Researcher: The target is a MarR family DNA-binding transcriptional regulator from Micromonospora.

Target sequence: MGDSGNWLDDREQQVWRTFHRMRNQLTLALGQSLQQDSGISESDFEVLAALAAAPDQTMRARTLRAELQWEKSRLAHQIRRMEQRGLVAREECVEDGRAPLVRLTEAGRTTIRSAAPAHAARVRELFFAGLTPAQVEALHEAAAVVLSRLHRNCPAELP

Starting nanobody sequence: QVQLQESGGGLVQAGGSLRLSCAASGGSFSTNAMGWFRQAPGKEREFVAASERLFEKEYYADSVRGRFTISRDNAKNTVYLEMNSLKPEDTAVYYCAAVGFFGGPPNRERGYEFWGQGTQVTVSS

Computed backbone of the complex, before any changes:
Amino acid sequence: MGDSGNWLDDREQQVWRTFHRMRNQLTLALGQSLQQDSGISESDFEVLAALAAAPDQTMRARTLRAELQWEKSRLAHQIRRMEQRGLVAREECVEDGRAPLVRLTEAGRTTIRSAAPAHAARVRELFFAGLTPAQVEALHEAAAVVLSRLHRNCPAELP
Amino acid sequence: QVQLQESGGGLVQAGGSLRLSCAASGGSFSTNAMGWFRQAPGKEREFVAASERLFEKEYYADSVRGRFTISRDNAKNTVYLEMNSLKPEDTAVYYCAAVGFFGGPPNRERGYEFWGQGTQVTVSS
């Protein structure tokens, strides 16, 4: 073995650096596209999409946080900003100690209905358009392996 | 994580009707699309019908359009497939499927993340 067990080898370093740069630059480009196309941030989009997919377009804040895998303070700040912009509304729980309900407003619904197809088109353009089918499959397989090792609810439960 | 439980399968004579149910429990409440696929013996699994929340649309395979109706009950987090005018070629194992978000029409098997165990529907002549 030409490498130590504690360090990335040359190939691993190259892959990790490229992946890290890709992730950061892709996130920036998609965020800029969401802003230009729909006037929202990526964080706005994630909240709107989760609520739009929920029964009655409503979700407990605790459930929404778990769905998004966000920290509590991040979600609280995001919801407050979105409420101030009229995209969501909070409803106080009538029982003490329960997380508030977060509801998609009509303006929020209109926004996500136009943003979702536009965002999908940008993801196709910026990420998938240059990849071969073999590369797409390899990315899926690799991501699934890593997610399984992190011990999260991941695609490994699919038949 | 989301678990899907189908019910309502069975044996029925041609021309008859069945109603399949699929209840989603556990995990996320974000199931933008729920639908049905079926697999007949010796054939690949094929799309039957789906219900999608974002645009409030229902989708049907051409082979079942007009005979099958999909609907959802938000309070029970359940999707239904009402199957009328059944034919022997509708004989298959019917699988419920769900996904939180779909980037297009929800008629492709690979777009679905969660799957039920399947329920047998047999249509005798």

Modeller: Every structure and effect on binding described here is computed, not measured.

Researcher: Numbering sequentially along each chain, are the binder edits Arg53 to Tyr, Arg110 to Tyr and Glu113 to Met together likely to harm binding?

Modeller: Yes, likely very harmful. In the starting design, our reference, Arg53 in CDR2 hydrogen-bonds to the backbone of target Ala53 and lies along target Ala53, Ala54 and Pro55. In CDR3, Arg110 forms a salt bridge with target Glu137, while Glu113 has no lasting contact. The variant has no reliable predicted placement, and losing either arginine could contribute.

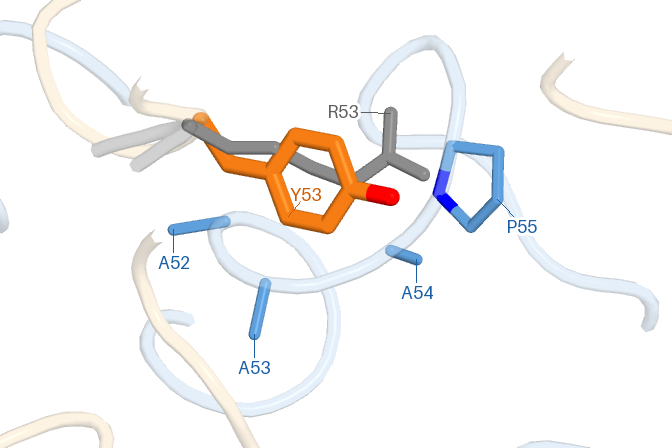
Binder Arg53 to Tyr beside target Ala52 through Pro55, with the old side chain gray, the new one orange and target residues blue. Dashes in these pictures mark polar contacts in a single prediction; only those that persist from model to model count as bonds in the text.

Researcher: Does Asn32 to Ile improve binding over the reference?

Modeller: No, predicted binding is on a par. This CDR1 residue goes from touching target Ala53 to touching Ala52 as well. The binder shifts, bringing its Phe101 against target Ala49, but its Ser30 loses a hydrogen bond to target Glu67 and its Phe55 leaves target Pro117. The gains and losses may cancel, and the edit is not kept.

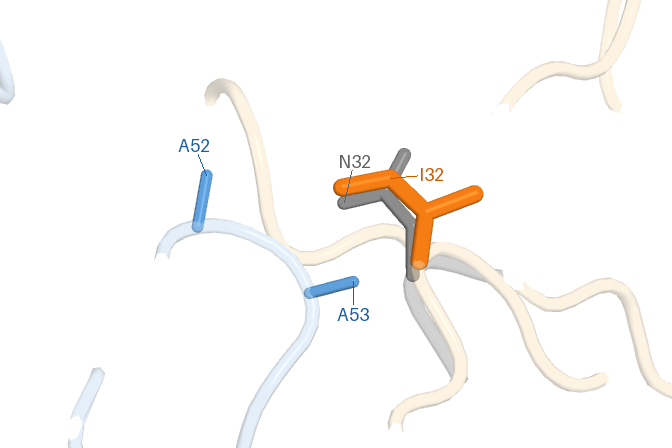
Binder Asn32 to Ile beside target Ala52 and Ala53.

Researcher: Say the binder carries Phe29 to Pro and Glu56 to Leu. Gain, loss, or no real change?

Modeller: A predicted loss. Position 29 in CDR1 moves from target Pro55 to Met59 and Thr63. Glu56 in CDR2 forms salt bridges with target Arg109 and Arg113, whereas uncharged leucine only grazes Arg113. Binder Ser30 also loses its bond to target Glu67, although binder Phe101 gains target Phe45 and Ala49. The missing charge pairing is a plausible cause, but proline may contribute.

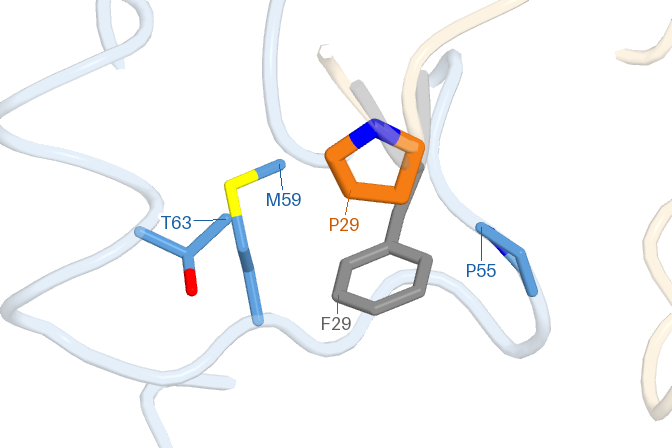
Binder Phe29 to Pro beside target Pro55, Met59 and Thr63.

Researcher: How does a variant with Phe55 to Tyr, Glu56 to Lys and Phe114 to Leu rank?

Modeller: Far below the reference in predicted binding. Phe55 in CDR2 rests against target Arg113 and Pro117, while Phe114 in CDR3 has no regular partner. No dependable complex emerges to show new contacts. Lysine would put a positive charge beside target Arg109 and Arg113, so repulsion is one possible explanation.

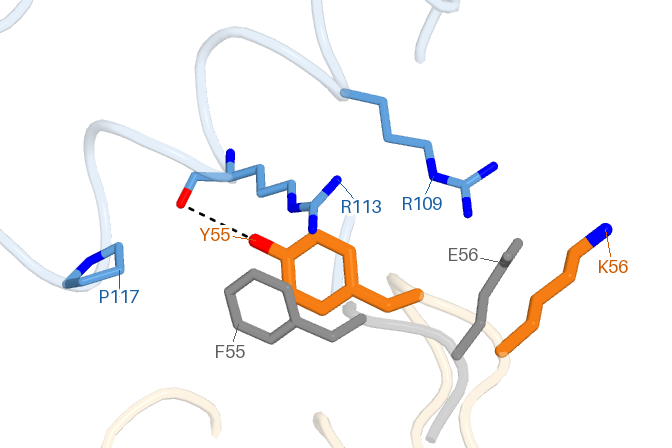
Binder Phe55 to Tyr and Glu56 to Lys beside target Arg109, Arg113 and Pro117.

Researcher: Are Ser30 to Arg and Leu54 to Trp likely to be harmful?

Modeller: Yes, likely severely so. Binder Ser30 hydrogen-bonds to target Glu67 and the Ala50 backbone. Binder Leu54 sits against target Ile112 and Arg113, bonding to the latter through its own backbone. The variant cannot be placed with confidence. Both replacements are much bulkier, so either might crowd these helical surfaces.

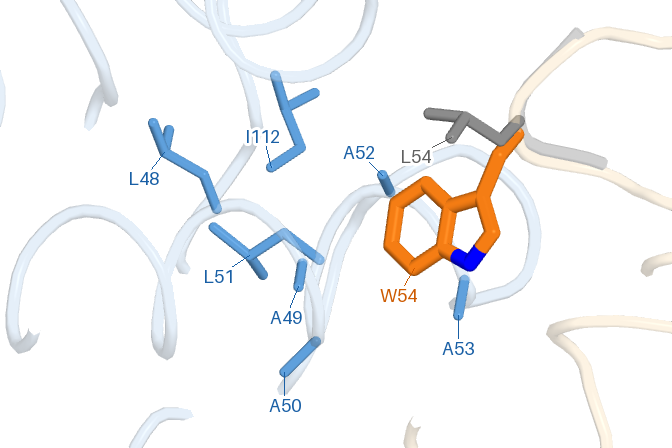
Binder Leu54 to Trp, overlaid on the reference pose, beside target Leu48 through Ala53 and Ile112.

Researcher: Does the version with Ser28 to Thr and Phe29 to Thr bind better?

Modeller: Yes, predicted binding improves, and this becomes the reference. Binder Thr28 retains a hydroxyl and the hydrogen bond to target Glu67. Binder Thr29 only brushes target Pro55 and Glu67, where phenylalanine leans on Pro55. These contacts do not explain the gain.

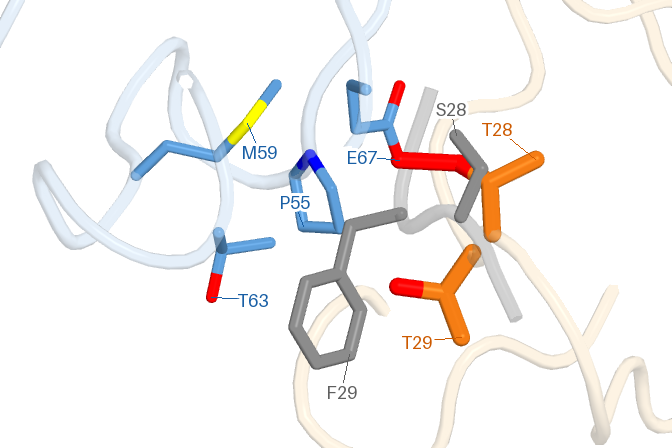
Binder Phe29 to Thr and Ser28 to Thr beside target Pro55, Met59, Thr63 and Glu67.

Researcher: Suppose we introduce Phe55 to Asp, Glu56 to Tyr and Phe102 to Val. Gain, loss, or no real change?

Modeller: A large predicted loss, with no trustworthy bound arrangement. The edits remove the ring lying against target Arg113 and Pro117, the charge pairing with target Arg109 and Arg113, and a CDR3 ring touching target Ala116. Their individual costs cannot be separated.

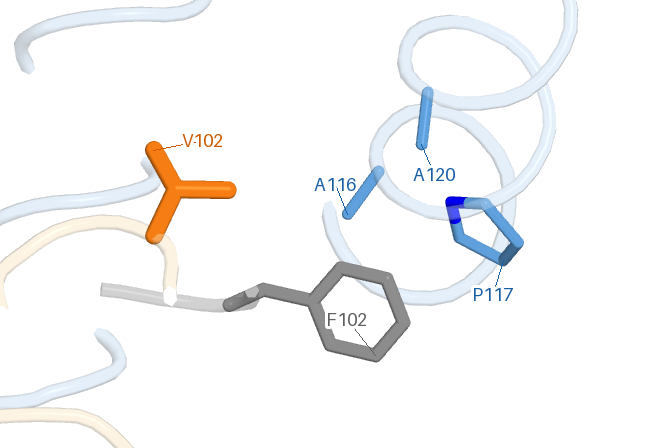
Binder Phe102 to Val, overlaid on the reference pose, beside target Ala116, Pro117 and Ala120.

Researcher: Where does a variant with Thr28 to Ser, Thr29 to Tyr and Thr31 to Ile rank?

Modeller: Above the reference in the predictions, so all three edits carry forward. Unlike threonine, binder Tyr29 spreads across target Ala54, Pro55, Met59, Thr63 and Glu67, and its backbone hydrogen-bonds to Glu67. Binder Ser28 still bonds to that glutamate, and binder Ile31 preserves the backbone-to-backbone bond with target Ala53. Binder Ser30 settles against target Ala50, while framework Asn74 loses contacts with target Pro55 and Asp56. The ring's broad coverage may drive the gain, though no variant isolates it.

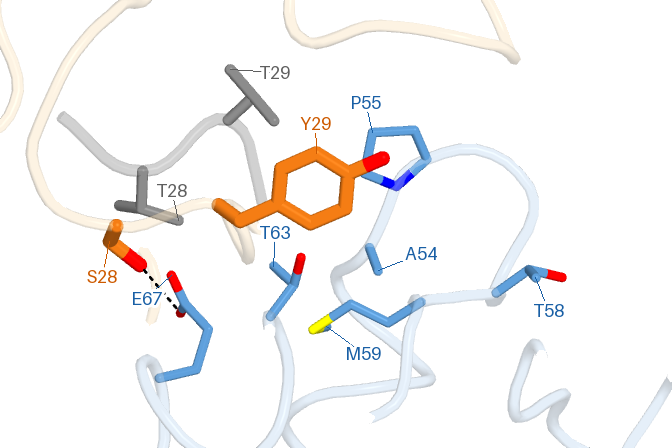
Binder Thr29 to Tyr and Thr28 to Ser beside target Ala54, Pro55, Thr58, Met59, Thr63 and Glu67.

Researcher: Is Phe102 to Pro likely to hurt binding?

Modeller: No, likely neutral. In the current reference this CDR3 ring meets target Phe45, whereas proline makes no persistent contact. That aromatic pairing therefore seems dispensable. The reference keeps phenylalanine.

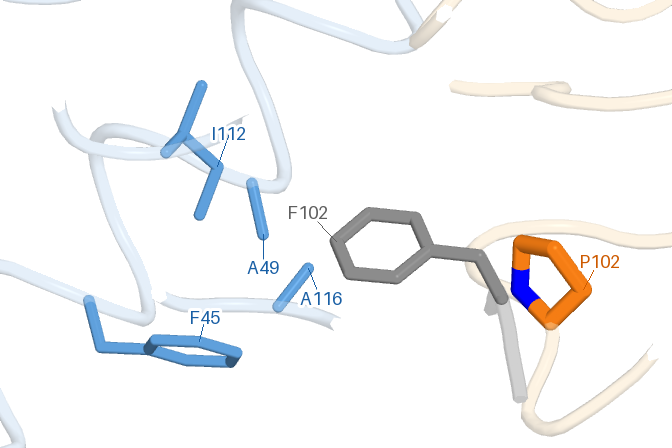
Binder Phe102 to Pro beside target Phe45, Ala49, Ile112 and Ala116.

Researcher: Does Phe55 to Leu improve on the reference?

Modeller: Yes, modelled binding improves, and the edit joins the reference. Phenylalanine here contacts only target Arg113. Leucine fits against both Arg113 and Pro117, and its backbone hydrogen-bonds to Arg113. Neighbouring binder Leu54 gives up its own bond and packing with that arginine and gains target Ala49, Ala52 and Ala116. The smaller side chain may let CDR2 seat better on the alanine-rich helices.

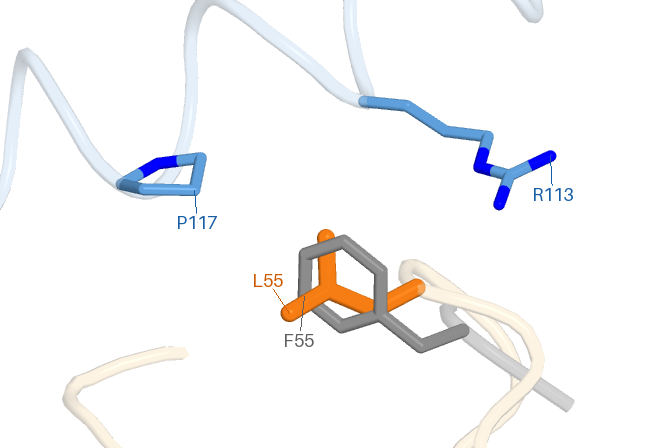
Binder Phe55 to Leu beside target Arg113 and Pro117.

Researcher: Say we put Arg53 to Lys into the binder. Gain, loss, or no real change?

Modeller: A large computed loss. Arginine bonds to the backbone of target Ala53 and lines the stretch through Pro55, while the lysine variant finds no convincing placement. Positive charge alone appears insufficient. The reach and hydrogen-bonding geometry of arginine's flat guanidinium group probably matter where this target helix gives way to a loop.

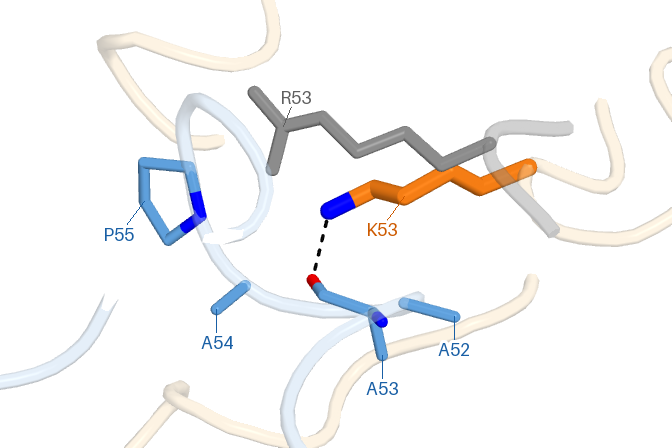
Binder Arg53 to Lys beside target Ala52 through Pro55.

Researcher: How should Tyr29 to Phe with Leu54 to Val be ranked?

Modeller: Level with the reference in predicted binding, so neither is adopted. Binder Phe29 retains packing with target Met59 and Thr63 and its backbone bond to Glu67, but covers less than tyrosine. Binder Leu54 nestles among target Ala49, Ala52, Ile112 and Ala116, a patch the shorter valine only skims. The thinner contacts appear tolerated, suggesting that the tyrosine hydroxyl is not essential.

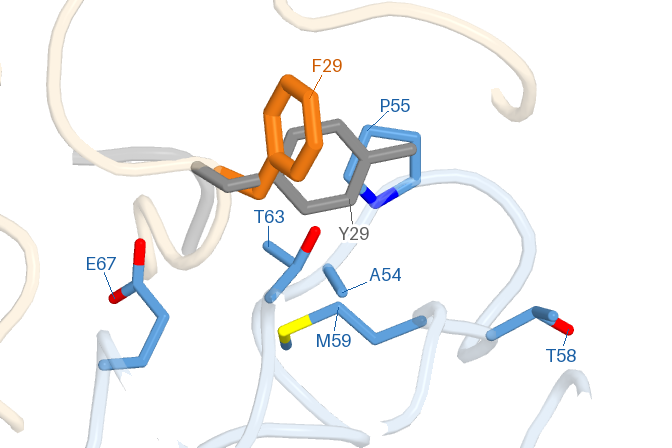
Binder Tyr29 to Phe beside target Ala54, Pro55, Thr58, Met59, Thr63 and Glu67.

Researcher: Is Gly103 to Asn likely to be harmful?

Modeller: Yes, likely harmful. Gly103 in CDR3 lightly touches target Ala120, and asparagine finds no stable partner. So small a contact change hardly explains the decline. Glycine may allow a loop shape that a side chain disturbs.

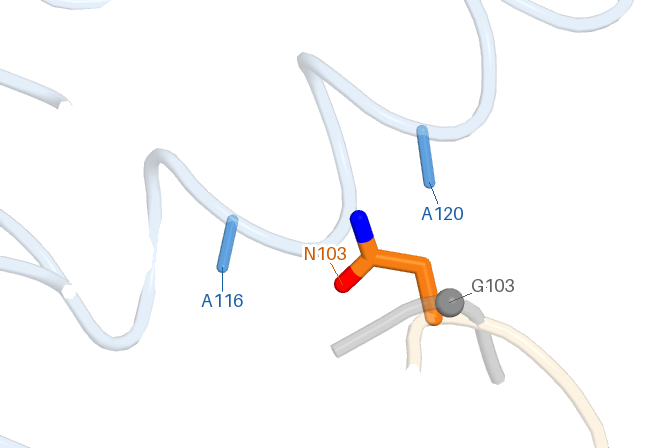
Binder Gly103 to Asn beside target Ala116 and Ala120.

Researcher: Does combining Asn32 to Thr with Arg53 to Gly improve binding?

Modeller: No, predicted binding declines sharply, and the binder's position becomes uncertain. Binder Asn32 only grazes target Ala53, but glycine removes the whole arginine side chain lying along target Ala53 through Pro55. Given the lysine result, that removal is the likelier cause, though threonine may add to it.

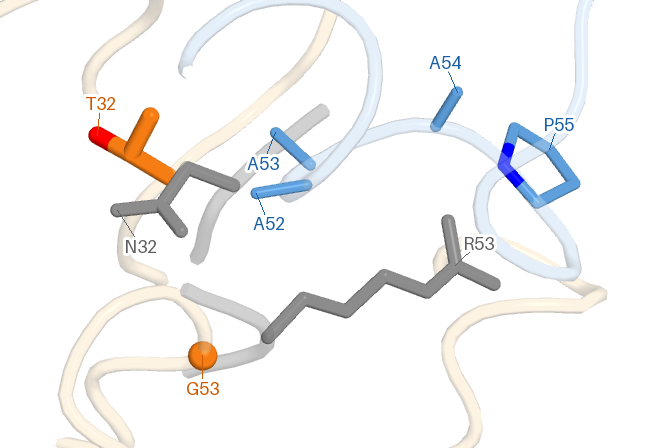
Binder Arg53 to Gly and Asn32 to Thr beside target Ala52 through Pro55.

Researcher: Take Ser30 to Met, Asn32 to Tyr and Arg53 to Asp. Gain, loss, or no real change?

Modeller: A large predicted loss, without a reliable complex. In the reference, binder Ser30 tucks against target Ala50 and Ala53 and hydrogen-bonds to the Ala50 backbone and Glu67, with binder Asn32 close to Ala53. Methionine and tyrosine might crowd this surface, and aspartate's charged side chain cannot donate hydrogen bonds as arginine's does. Any of the three could contribute.

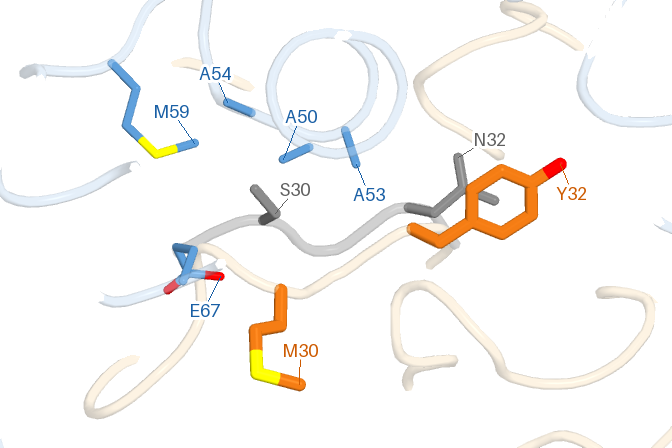
Binder Ser30 to Met and Asn32 to Tyr, overlaid on the reference pose, beside target Ala50, Ala53, Ala54, Met59 and Glu67.

Researcher: Which design is best overall?

Modeller: The one differing from the start by Phe29 to Tyr, Thr31 to Ile and Phe55 to Leu. Its predicted binding is far better than the starting design's, and its interface is modelled with confidence.

Final sequence: QVQLQESGGGLVQAGGSLRLSCAASGGSYSINAMGWFRQAPGKEREFVAASERLLEKEYYADSVRGRFTISRDNAKNTVYLEMNSLKPEDTAVYYCAAVGFFGGPPNRERGYEFWGQGTQVTVSS

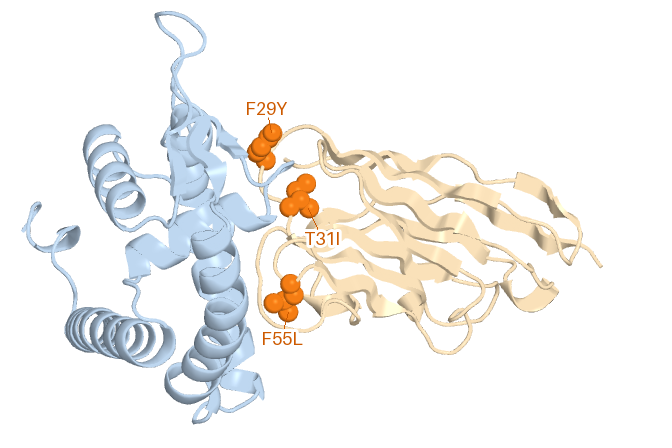
The whole final complex, with the target pale blue, the binder pale orange and side chains that differ from the start as orange spheres.

Researcher: What does this target want from a binder?

Modeller: The predictions favor an interface carried mainly by CDR1 and CDR2. In CDR1, that means small hydroxyl-bearing residues at 28 and 30 for target Glu67 and the Ala50 backbone, and a backbone bond from 31 to target Ala53. Tyrosine at 29 covers target Met59 and Thr63 well, though a ring there is not always an advantage.

In CDR2, the clearest preference is arginine at 53, against target Ala53 through Pro55. The predictions also favor medium-sized aliphatic residues at 54 and 55 on the target helices, particularly leucine at 55, and glutamate at 56 facing target Arg109 and Arg113. In CDR3 they favor glycine at 103 and tolerate proline at 102, while Arg110 pairs with target Glu137.

Avoid replacing binder Arg53, even with lysine. Bulky residues at binder 30, tryptophan at 54, and losing the charge at 56 or 110 also look unfavorable, although that evidence comes only from combined edits.